# Shaping an antibody Fv against a DNA ligase BRCT domain

The target is the BRCT domain of DNA ligase from Gloeothece citriformis.

Target sequence: ISSTPLAGKTVVITGTLPSLKRNEAQELIEKAGGKVTNSVSSKTDYLLVGEDAGSKLTKAQQLGISQLSEEQLLKMINPQE

Starting Fv, numbered sequentially along each chain: VH: QVQLVQSGAEVKKPGASVKVSCKASGYTSTNSIVHWVRQAPGQGLEWMGYIITMVRFTKYNEKFKGKATMTSDTSASTAYMELSSLRSDDTAVYYCARRRRGDPSGWAYWGQGTTVTVSS VL: DIVMTQSPSTLSASVGDRVTITCKASQSVGDELAWYQQKPGKAPKLLISDATTLQSGVPSRFSGSGSGTEFTLTISSLQPDDFATYFCQQDLSTPKTFGQGTKLEIK

A model of the two together, with the target as the first chain:
Amino acid sequence: ISSTPLAGKTVVITGTLPSLKRNEAQELIEKAGGKVTNSVSSKTDYLLVGEDAGSKLTKAQQLGISQLSEEQLLKMINPQE
Amino acid sequence: QVQLVQSGAEVKKPGASVKVSCKASGYTSTNSIVHWVRQAPGQGLEWMGYIITMVRFTKYNEKFKGKATMTSDTSASTAYMELSSLRSDDTAVYYCARRRRGDPSGWAYWGQGTTVTVSS
Amino acid sequence: DIVMTQSPSTLSASVGDRVTITCKASQSVGDELAWYQQKPGKAPKLLISDATTLQSGVPSRFSGSGSGTEFTLTISSLQPDDFATYFCQQDLSTPKTFGQGTKLEIK
Repeated sequence: ISSTPLAGKTVVITGTLPSLKRNEAQELIEKAGGKVTNSVSSKTDYLLVGEDAGSKLTKAQQLGISQLSEEQLLKMINPQE
Repeated sequence: QVQLVQSGAEVKKPGASVKVSCKASGYTSTNSIVHWVRQAPGQGLEWMGYIITMVRFTKYNEKFKGKATMTSDTSASTAYMELSSLRSDDTAVYYCARRRRGDPSGWAYWGQGTTVTVSS
Repeated sequence: DIVMTQSPSTLSASVGDRVTITCKASQSVGDELAWYQQKPGKAPKLLISDATTLQSGVPSRFSGSGSGTEFTLTISSLQPDDFATYFCQQDLSTPKTFGQGTKLEIK
């Protein structure tokens, strides 16, 4: 990762991701210039959603927060040219 | 579900390099986290690092920085580990391993191992 | 680095015996502890994930317990297939670390 595609972006992680553990996803997001927080708010740019997501998904839907799958996150960090 | 097949045994002289492959087959996503583990003869297991294959993000055990280089080719479902400037104490079996989707800890999938022998 | 210390290093036992292997972490790993079985010339096989969760296909005579810094693998009644080397492994933080191993030998 040589750029900051998530610079200035705030991400909340919820549920169980297919291949990444939460701390691995957090480290990757931070390397990409983003920040990880524990609570969904109007300042949240993305919700990274795994299986069995709970109340954070409901709140993100109510606030209109963009949702990302693990694969979508990885494509954002390393888009094909 | 996932099978990891590693490249075959290698015999090398000191100073040479070797590149070990780990190919995934069966049902798999385009991304994985591939761990590499070393086991010297008669010894325990030693974590070398991992690669997140889709983005080629690597994390190395400090002991192996400069010795090991991990890369991936997602179109071939293959991870690689290259060992440089081989010495006799690099003689070991090298494994690739992956966590099963959803497991909180531990690695359910292991390659069969690749024996690298470094001798004069 | 989190140091994982297993005891005993070698254990001699007979078929039918109840066996326990202890793993101690130098600092808390929560529940992120795995147990593996390894036979000569073979890759490690995951037995227990998350300290207590038995993997599919692993006989119910295997069980894991503990949390934090102290963990135990128990085999309730040894079978001939169980003579192997056992490793614990913490999966909480990098570098990922293994115990030194416990060789379970036939008496």

All structures and effects on binding described here are computed predictions, not measurements.

## 1. Heavy R99Y

Would the Fv bind better or worse after heavy R99Y? Worse, the prediction says. Heavy R99 forms a salt bridge with target E24, lies against target K21 and hydrogen-bonds to the backbone of target S19. Tyrosine leaves no reliable model of the complex, perhaps because its rigid ring fits poorly here. The starting sequence remains the working design.

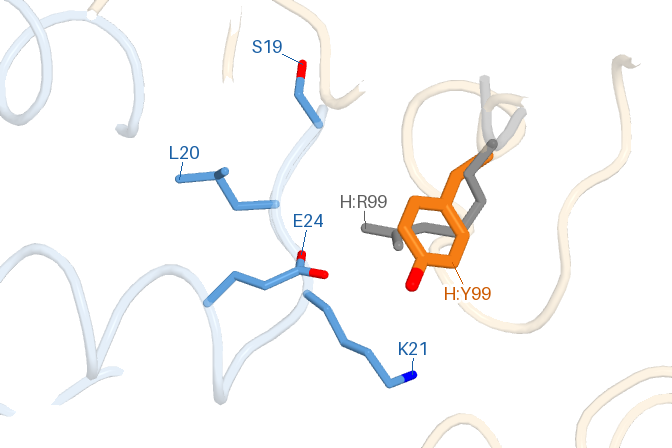
Heavy R99Y, with the old side chain gray, the new one orange, and target S19, K21 and E24 blue. Each close-up shows one of several predicted models, with close polar atoms joined by dashes; the description keeps to bonds found in a majority of the models.

## 2. Light K96Y

Is the interaction likely to be reinforced by light K96Y? Yes, a large gain is predicted. Light K96 holds a positive charge close to target K21. Tyrosine removes that likely repulsion and hydrogen-bonds to target N23 and E24, while heavy Y50 settles against E24. This apparently outweighs hydrogen bonds lost elsewhere to target S19 and K21. The candidate becomes the working design.

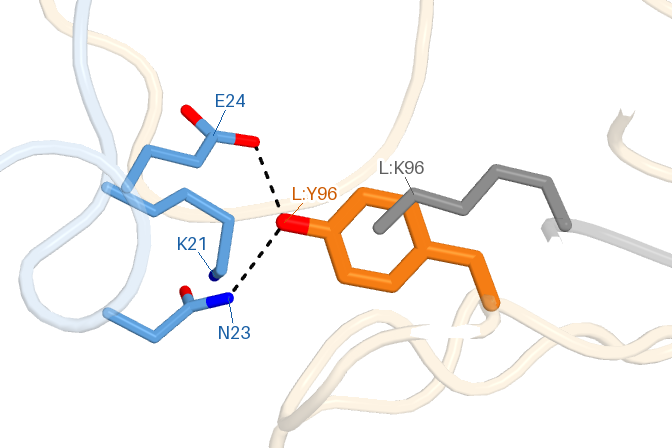
Light K96Y beside target K21, N23 and E24.

## 3. Heavy N31Q/D103P, light D91M

In which direction do heavy N31Q/D103P and light D91M push predicted binding? Sharply downward. Heavy N31 rested on target L74, heavy D103 grazed target T16, and light D91 formed a salt bridge with target K21. None of the replacements keeps a stable contact. The Fv also shifts, and heavy R99 loses its bridge to target E24. No mutation can be blamed alone, and none is kept.

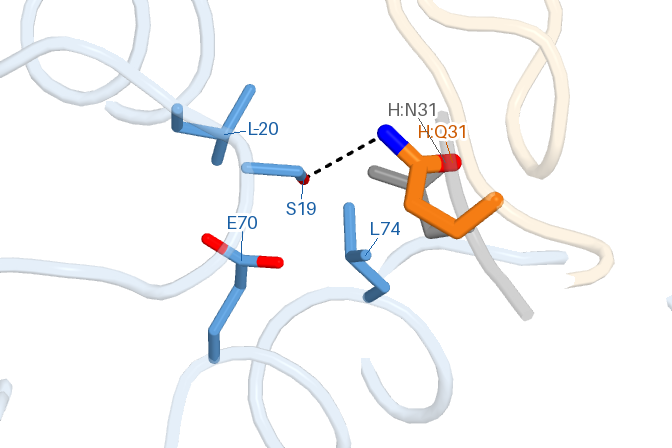
Heavy N31Q near target S19, E70 and L74.

## 4. Light D91F

Suppose light D91F were present. Would the Fv become a poorer binder? Yes, it is modelled as poorer. Phenylalanine still lies against target K21 but cannot form the aspartate's salt bridge. This suggests that the lysine needs an opposite charge as well as a surface to rest on. Light D91 stays.

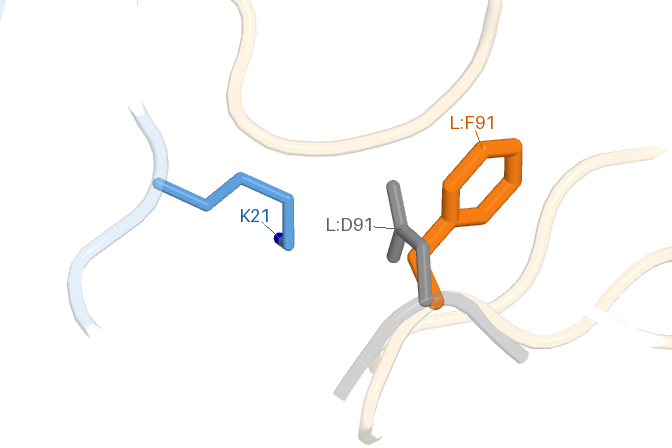
Light D91F next to target K21.

## 5. Light Y96R

Would light Y96R compromise the hold on the target? Yes, severely, by prediction. Arginine trades the tyrosine's hydrogen bonds to target N23 and E24 for a salt bridge with target E27, and heavy M54, V55 and F57 give up some contacts. Restoring a positive charge in the neighbourhood of target K21 may add to the cost. Light Y96 stays.

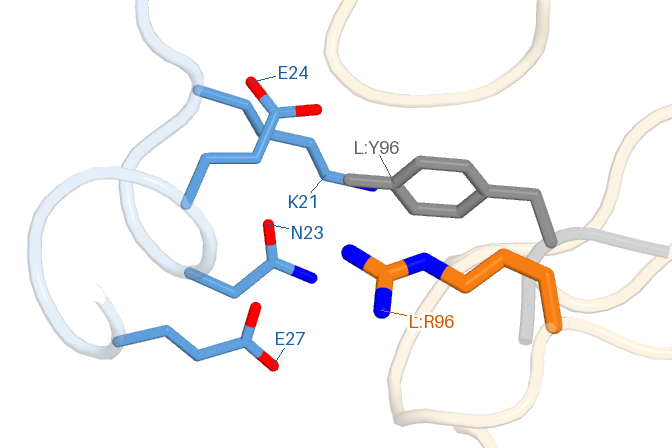
Light Y96R among target K21, N23, E24 and E27.

## 6. Heavy I52Y/M54W, light D91N

Would binding be better or worse after heavy I52Y/M54W and light D91N? Far worse, as computed. In the working design, heavy I52 and M54 cover target L20, L28, L74 and K75. The candidate cannot be placed reliably, so crowding by the larger rings and loss of the charge facing target K21 are only possible explanations. It is set aside.

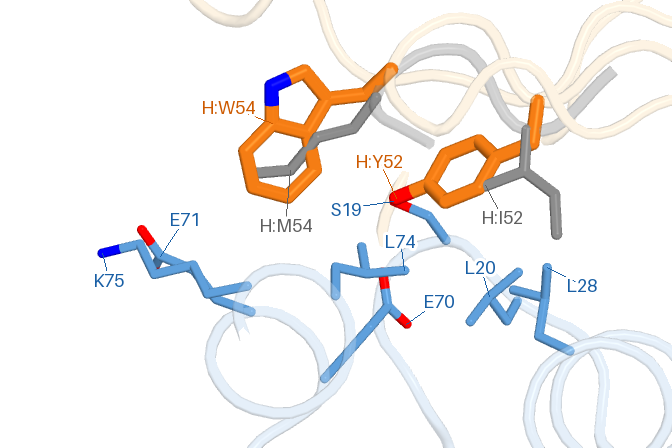
Heavy I52Y/M54W with target L20, L28, L74 and K75.

## 7. Heavy V55I/F57I/R101N, light S93R

Are heavy V55I/F57I/R101N and light S93R likely to reinforce the interaction? No, they are predicted to undermine it badly. Heavy F57 spans target E27, L28 and K31, whereas isoleucine meets L28 and P79. Heavy I55 leaves target L28 for N78, heavy N101 only brushes target P18, and light 93 remains marginal. Losing the broad aromatic face may matter, though it is not tested alone. The working design is unchanged.

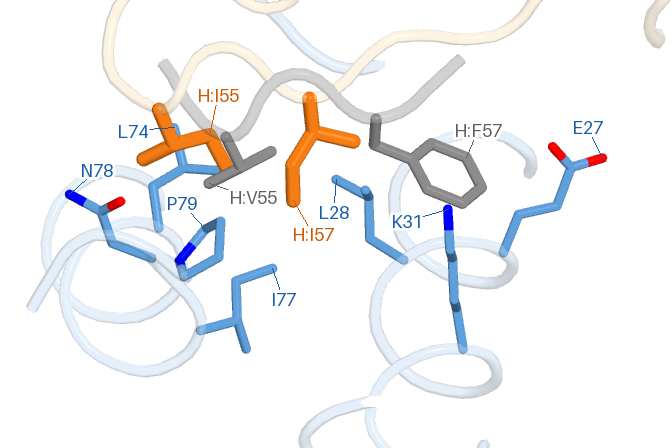
Heavy V55I/F57I facing target E27, L28, K31 and L74.

## 8. Heavy Y50R, light E32W/L92S

Which way do heavy Y50R and light E32W/L92S move modelled binding? Steeply downward. They remove the heavy Y50 ring from target E24 and the light E32 salt bridge from target K21; light L92 hardly reached target N23. No dependable structure emerges to show what the replacements do, and all are dropped.

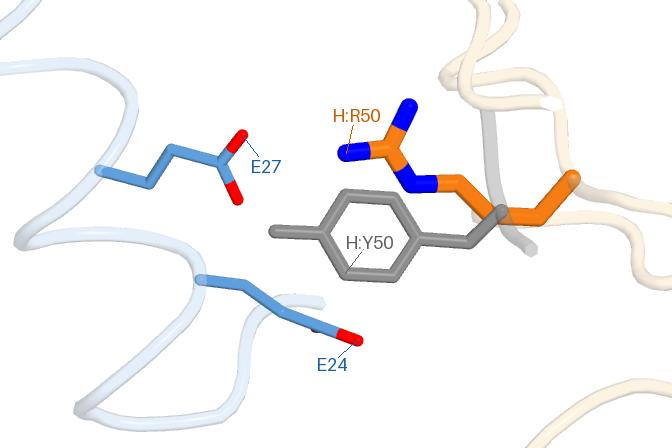
Heavy Y50R beside target E24 and E27.

## 9. Light Y96W

Suppose the Fv carried light Y96W. Would it be a poorer binder? Yes, a much poorer one is expected. Tryptophan is aromatic too, but it is larger and lacks the hydroxyl that lets tyrosine bond with target N23 and E24. With no trustworthy pose, size and hydrogen bonding remain inferred causes. Tyrosine is retained.

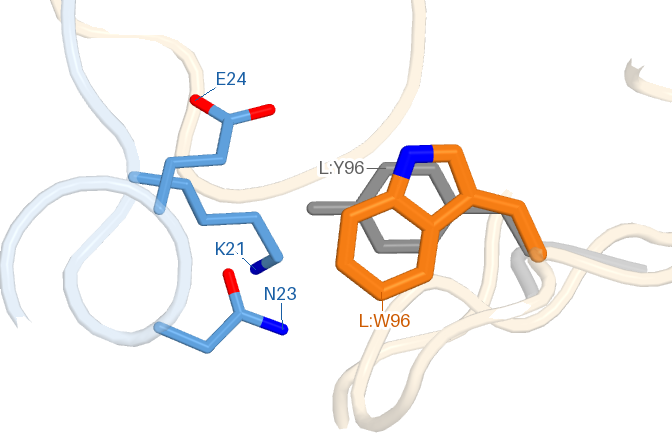
Light Y96W near target K21, N23 and E24.

## 10. Heavy R101T

Would heavy R101T loosen the hold on the target? Unlikely; the predicted hold stays about the same. Arginine leans on target P18 and threonine scarcely reaches it, so the arginine's contact seems to contribute little. The working design keeps heavy R101.

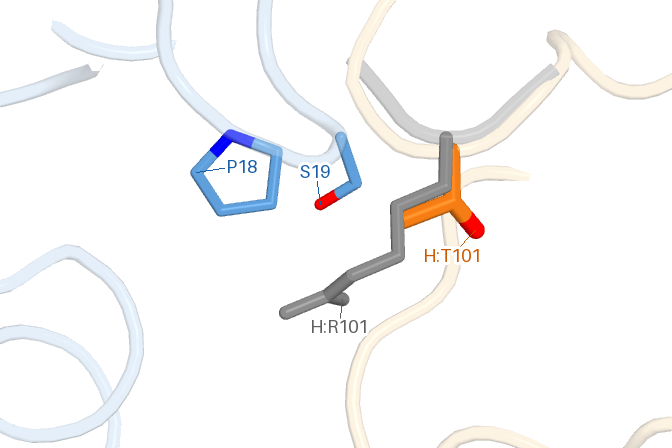
Heavy R101T beside target P18 and S19.

## 11. Heavy I52L/M54N, light T94S

Would the Fv bind better or worse with heavy I52L/M54N and light T94S? Worse, according to the calculation. Heavy L52 still covers target L20 and L28, and light S94 gains a hydrogen bond to target E27. Heavy N54 keeps the backbone bond to target N78 but loses methionine's packing against target L74 and K75. That loss, or the broken bridge between light D91 and target K21, could explain the decline. Nothing is carried forward.

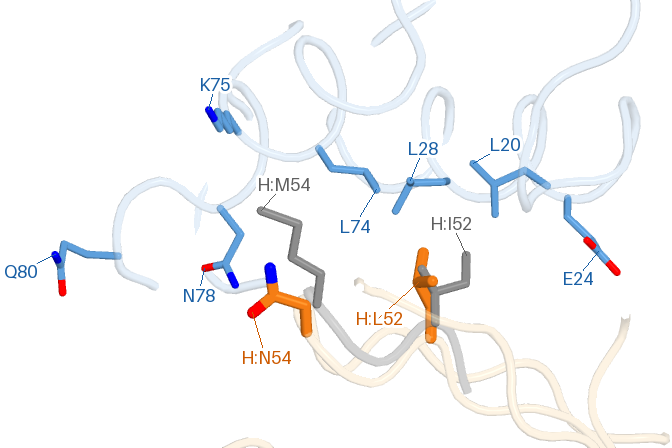
Heavy I52L/M54N with target L20, L28, L74, K75 and N78.

## 12. Heavy V55L/F57V/S105T

Is the interaction likely to be strengthened by heavy V55L/F57V/S105T? No, it is predicted to weaken greatly. Heavy V57 keeps target L28 but falls short of E27 and K31. Heavy L55 exchanges target I77 for N78, and heavy 105 still only skims target K21. As in candidate 7, changing the heavy V55 and F57 pair may spoil the fit. Both are retained, as is heavy S105.

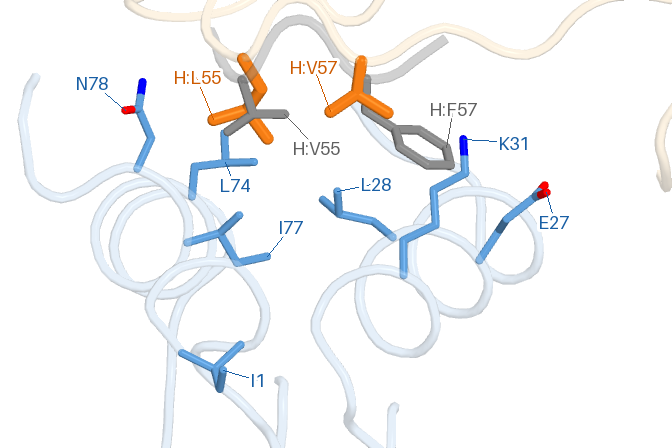
Heavy V55L/F57V facing target E27, L28, K31 and I77.

## 13. Heavy R99W

In which direction does heavy R99W push computed binding? Far downward. The arginine's salt bridge to target E24 is no longer possible, and no convincing complex forms. Together with the tyrosine result, this suggests that bulky rings do not suit the site. The mutation is dropped.

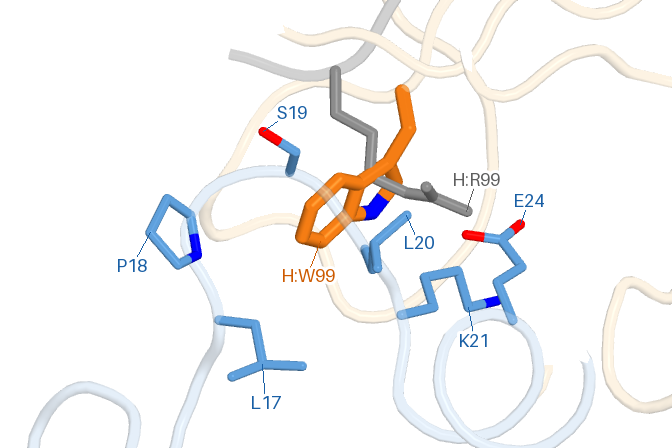
Heavy R99W among target S19, L20, K21 and E24.

## 14. Heavy I33V/G102W, light T94S

Suppose heavy I33V/G102W and light T94S were present. Would the Fv be a poorer binder? No, a better one is predicted. Heavy W102 preserves glycine's backbone hydrogen bond with target P18 and spreads its ring over target T16, L17, P18 and E51. Light S94 hydrogen-bonds to target E27, while heavy V33 keeps target L20 but loses E24. The added packing plausibly helps, though it is not isolated. All three mutations enter the working design.

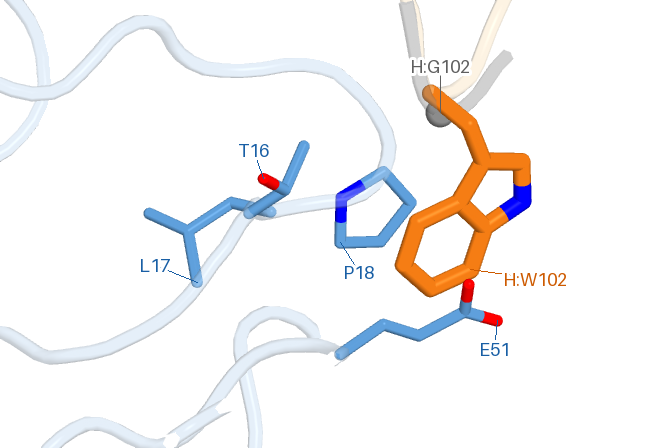
Heavy G102W with target T16, L17, P18 and E51.

## 15. Heavy R99L/P104I, light D91S/S93M

Would heavy R99L/P104I and light D91S/S93M compromise the hold? Yes, the modelled loss is large. Heavy L99 and light S91 still touch target K21, but the salt bridges from those positions, to target E24 and K21 respectively, disappear. Heavy 104 keeps its backbone bond to target K21, and light 93 stays peripheral. Lost charge pairing is a plausible cause, and the candidate is discarded.

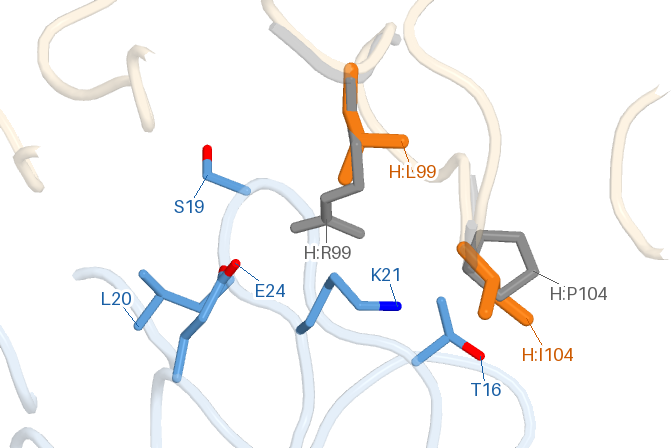
Heavy R99L/P104I near target T16, K21 and E24.

## 16. Light S94T

Would binding be better or worse after light S94T? Neither; it is expected to be similar. Both side chains offer a hydroxyl to target E27. This reversal suggests that candidate 14 owed its gain mainly to its heavy-chain mutations. Light S94 stays.

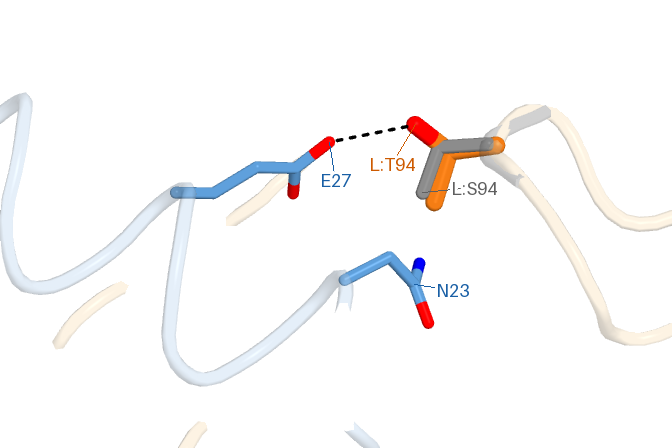
Light S94T beside target N23 and E27.

## 17. Heavy N31D/R99A/R101Y/W102G

Is the interaction likely to be reinforced by heavy N31D/R99A/R101Y/W102G? Yes, the prediction improves. Heavy Y101 rests on target P18, heavy P104 now packs against target L20 and K21, and heavy S105 hydrogen-bonds to K21.

Much is surrendered, however. Heavy A99 loses the bridge to target E24, and heavy G102 keeps only its backbone bond to target P18. Heavy D31 still meets target L74, but loses its bond to target S19 and sits near the like-charged target E70. Smaller residues may let the CDR-H3 loop settle more closely, but the contacts do not fully explain the gain. This becomes the working design.

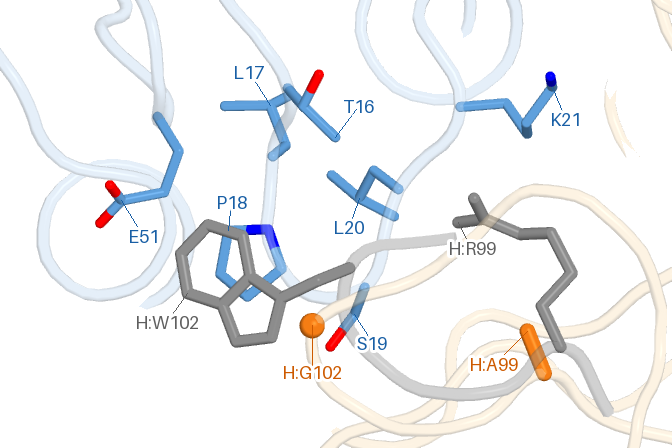
Heavy R99A/W102G with target T16, P18, L20 and K21.

## 18. Heavy V55T/S105F, light Y96L

Which way do heavy V55T/S105F and light Y96L push predicted binding? Strongly downward. Threonine adds polarity where heavy V55 meets target L28, L74 and I77. The other mutations remove hydroxyls from heavy S105, which bonded to target K21, and light Y96, which bonded to target N23 and E24. No reliable structure results, and any of these changes could contribute. None is adopted.

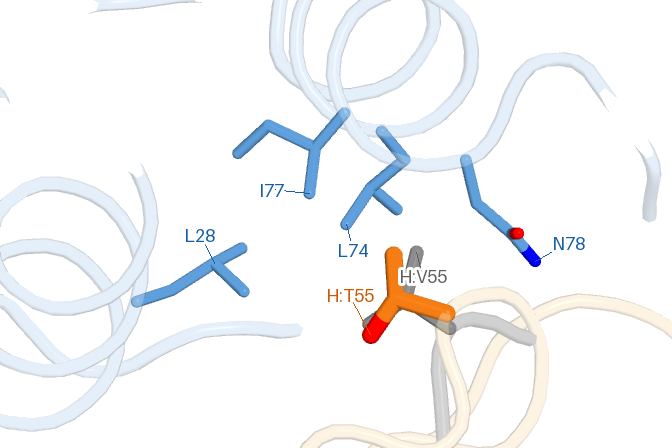
Heavy V55T facing target L28, L74, I77 and N78.

## The resulting design

The best design overall is candidate 17, which is predicted to bind far better than the start. It carries heavy N31D/I33V/R99A/R101Y and light T94S/K96Y.

Final sequence: VH: QVQLVQSGAEVKKPGASVKVSCKASGYTSTDSVVHWVRQAPGQGLEWMGYIITMVRFTKYNEKFKGKATMTSDTSASTAYMELSSLRSDDTAVYYCARARYGDPSGWAYWGQGTTVTVSS VL: DIVMTQSPSTLSASVGDRVTITCKASQSVGDELAWYQQKPGKAPKLLISDATTLQSGVPSRFSGSGSGTEFTLTISSLQPDDFATYFCQQDLSSPYTFGQGTKLEIK

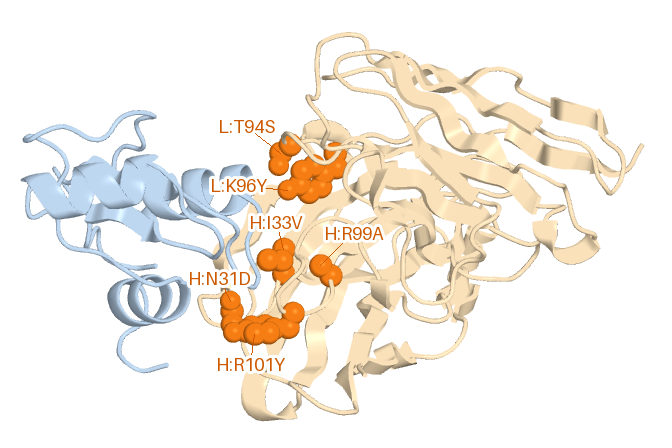
The whole final complex, with the target pale blue, the Fv pale orange and side chains that differ from the start as orange spheres.

## What this target wants from a binder

The predictions favor negative charge around target K21, supplied by light E32 and D91, and a tyrosine at light 96 to hydrogen-bond with target N23 and E24. That tyrosine has the clearest support from single mutations. At light 94, either serine or threonine can serve target E27.

They also favor nonpolar cover for target L20, L28, L74 and I77, provided by heavy I52, M54, V55 and the aromatic F57, although these positions were changed only in combinations. Along the target loop from T16 to K21, the preferred arrangement combines a small heavy A99 with packing from heavy Y101 and P104 and hydrogen bonds from heavy S105 and the heavy G102 backbone.

The predictions argue against a positive charge or tryptophan at light 96, bulky rings at heavy 99 and loss of the acid at light 91. Less certainly, they discourage replacing heavy F57 with a smaller aliphatic residue or making heavy 54 and 55 polar.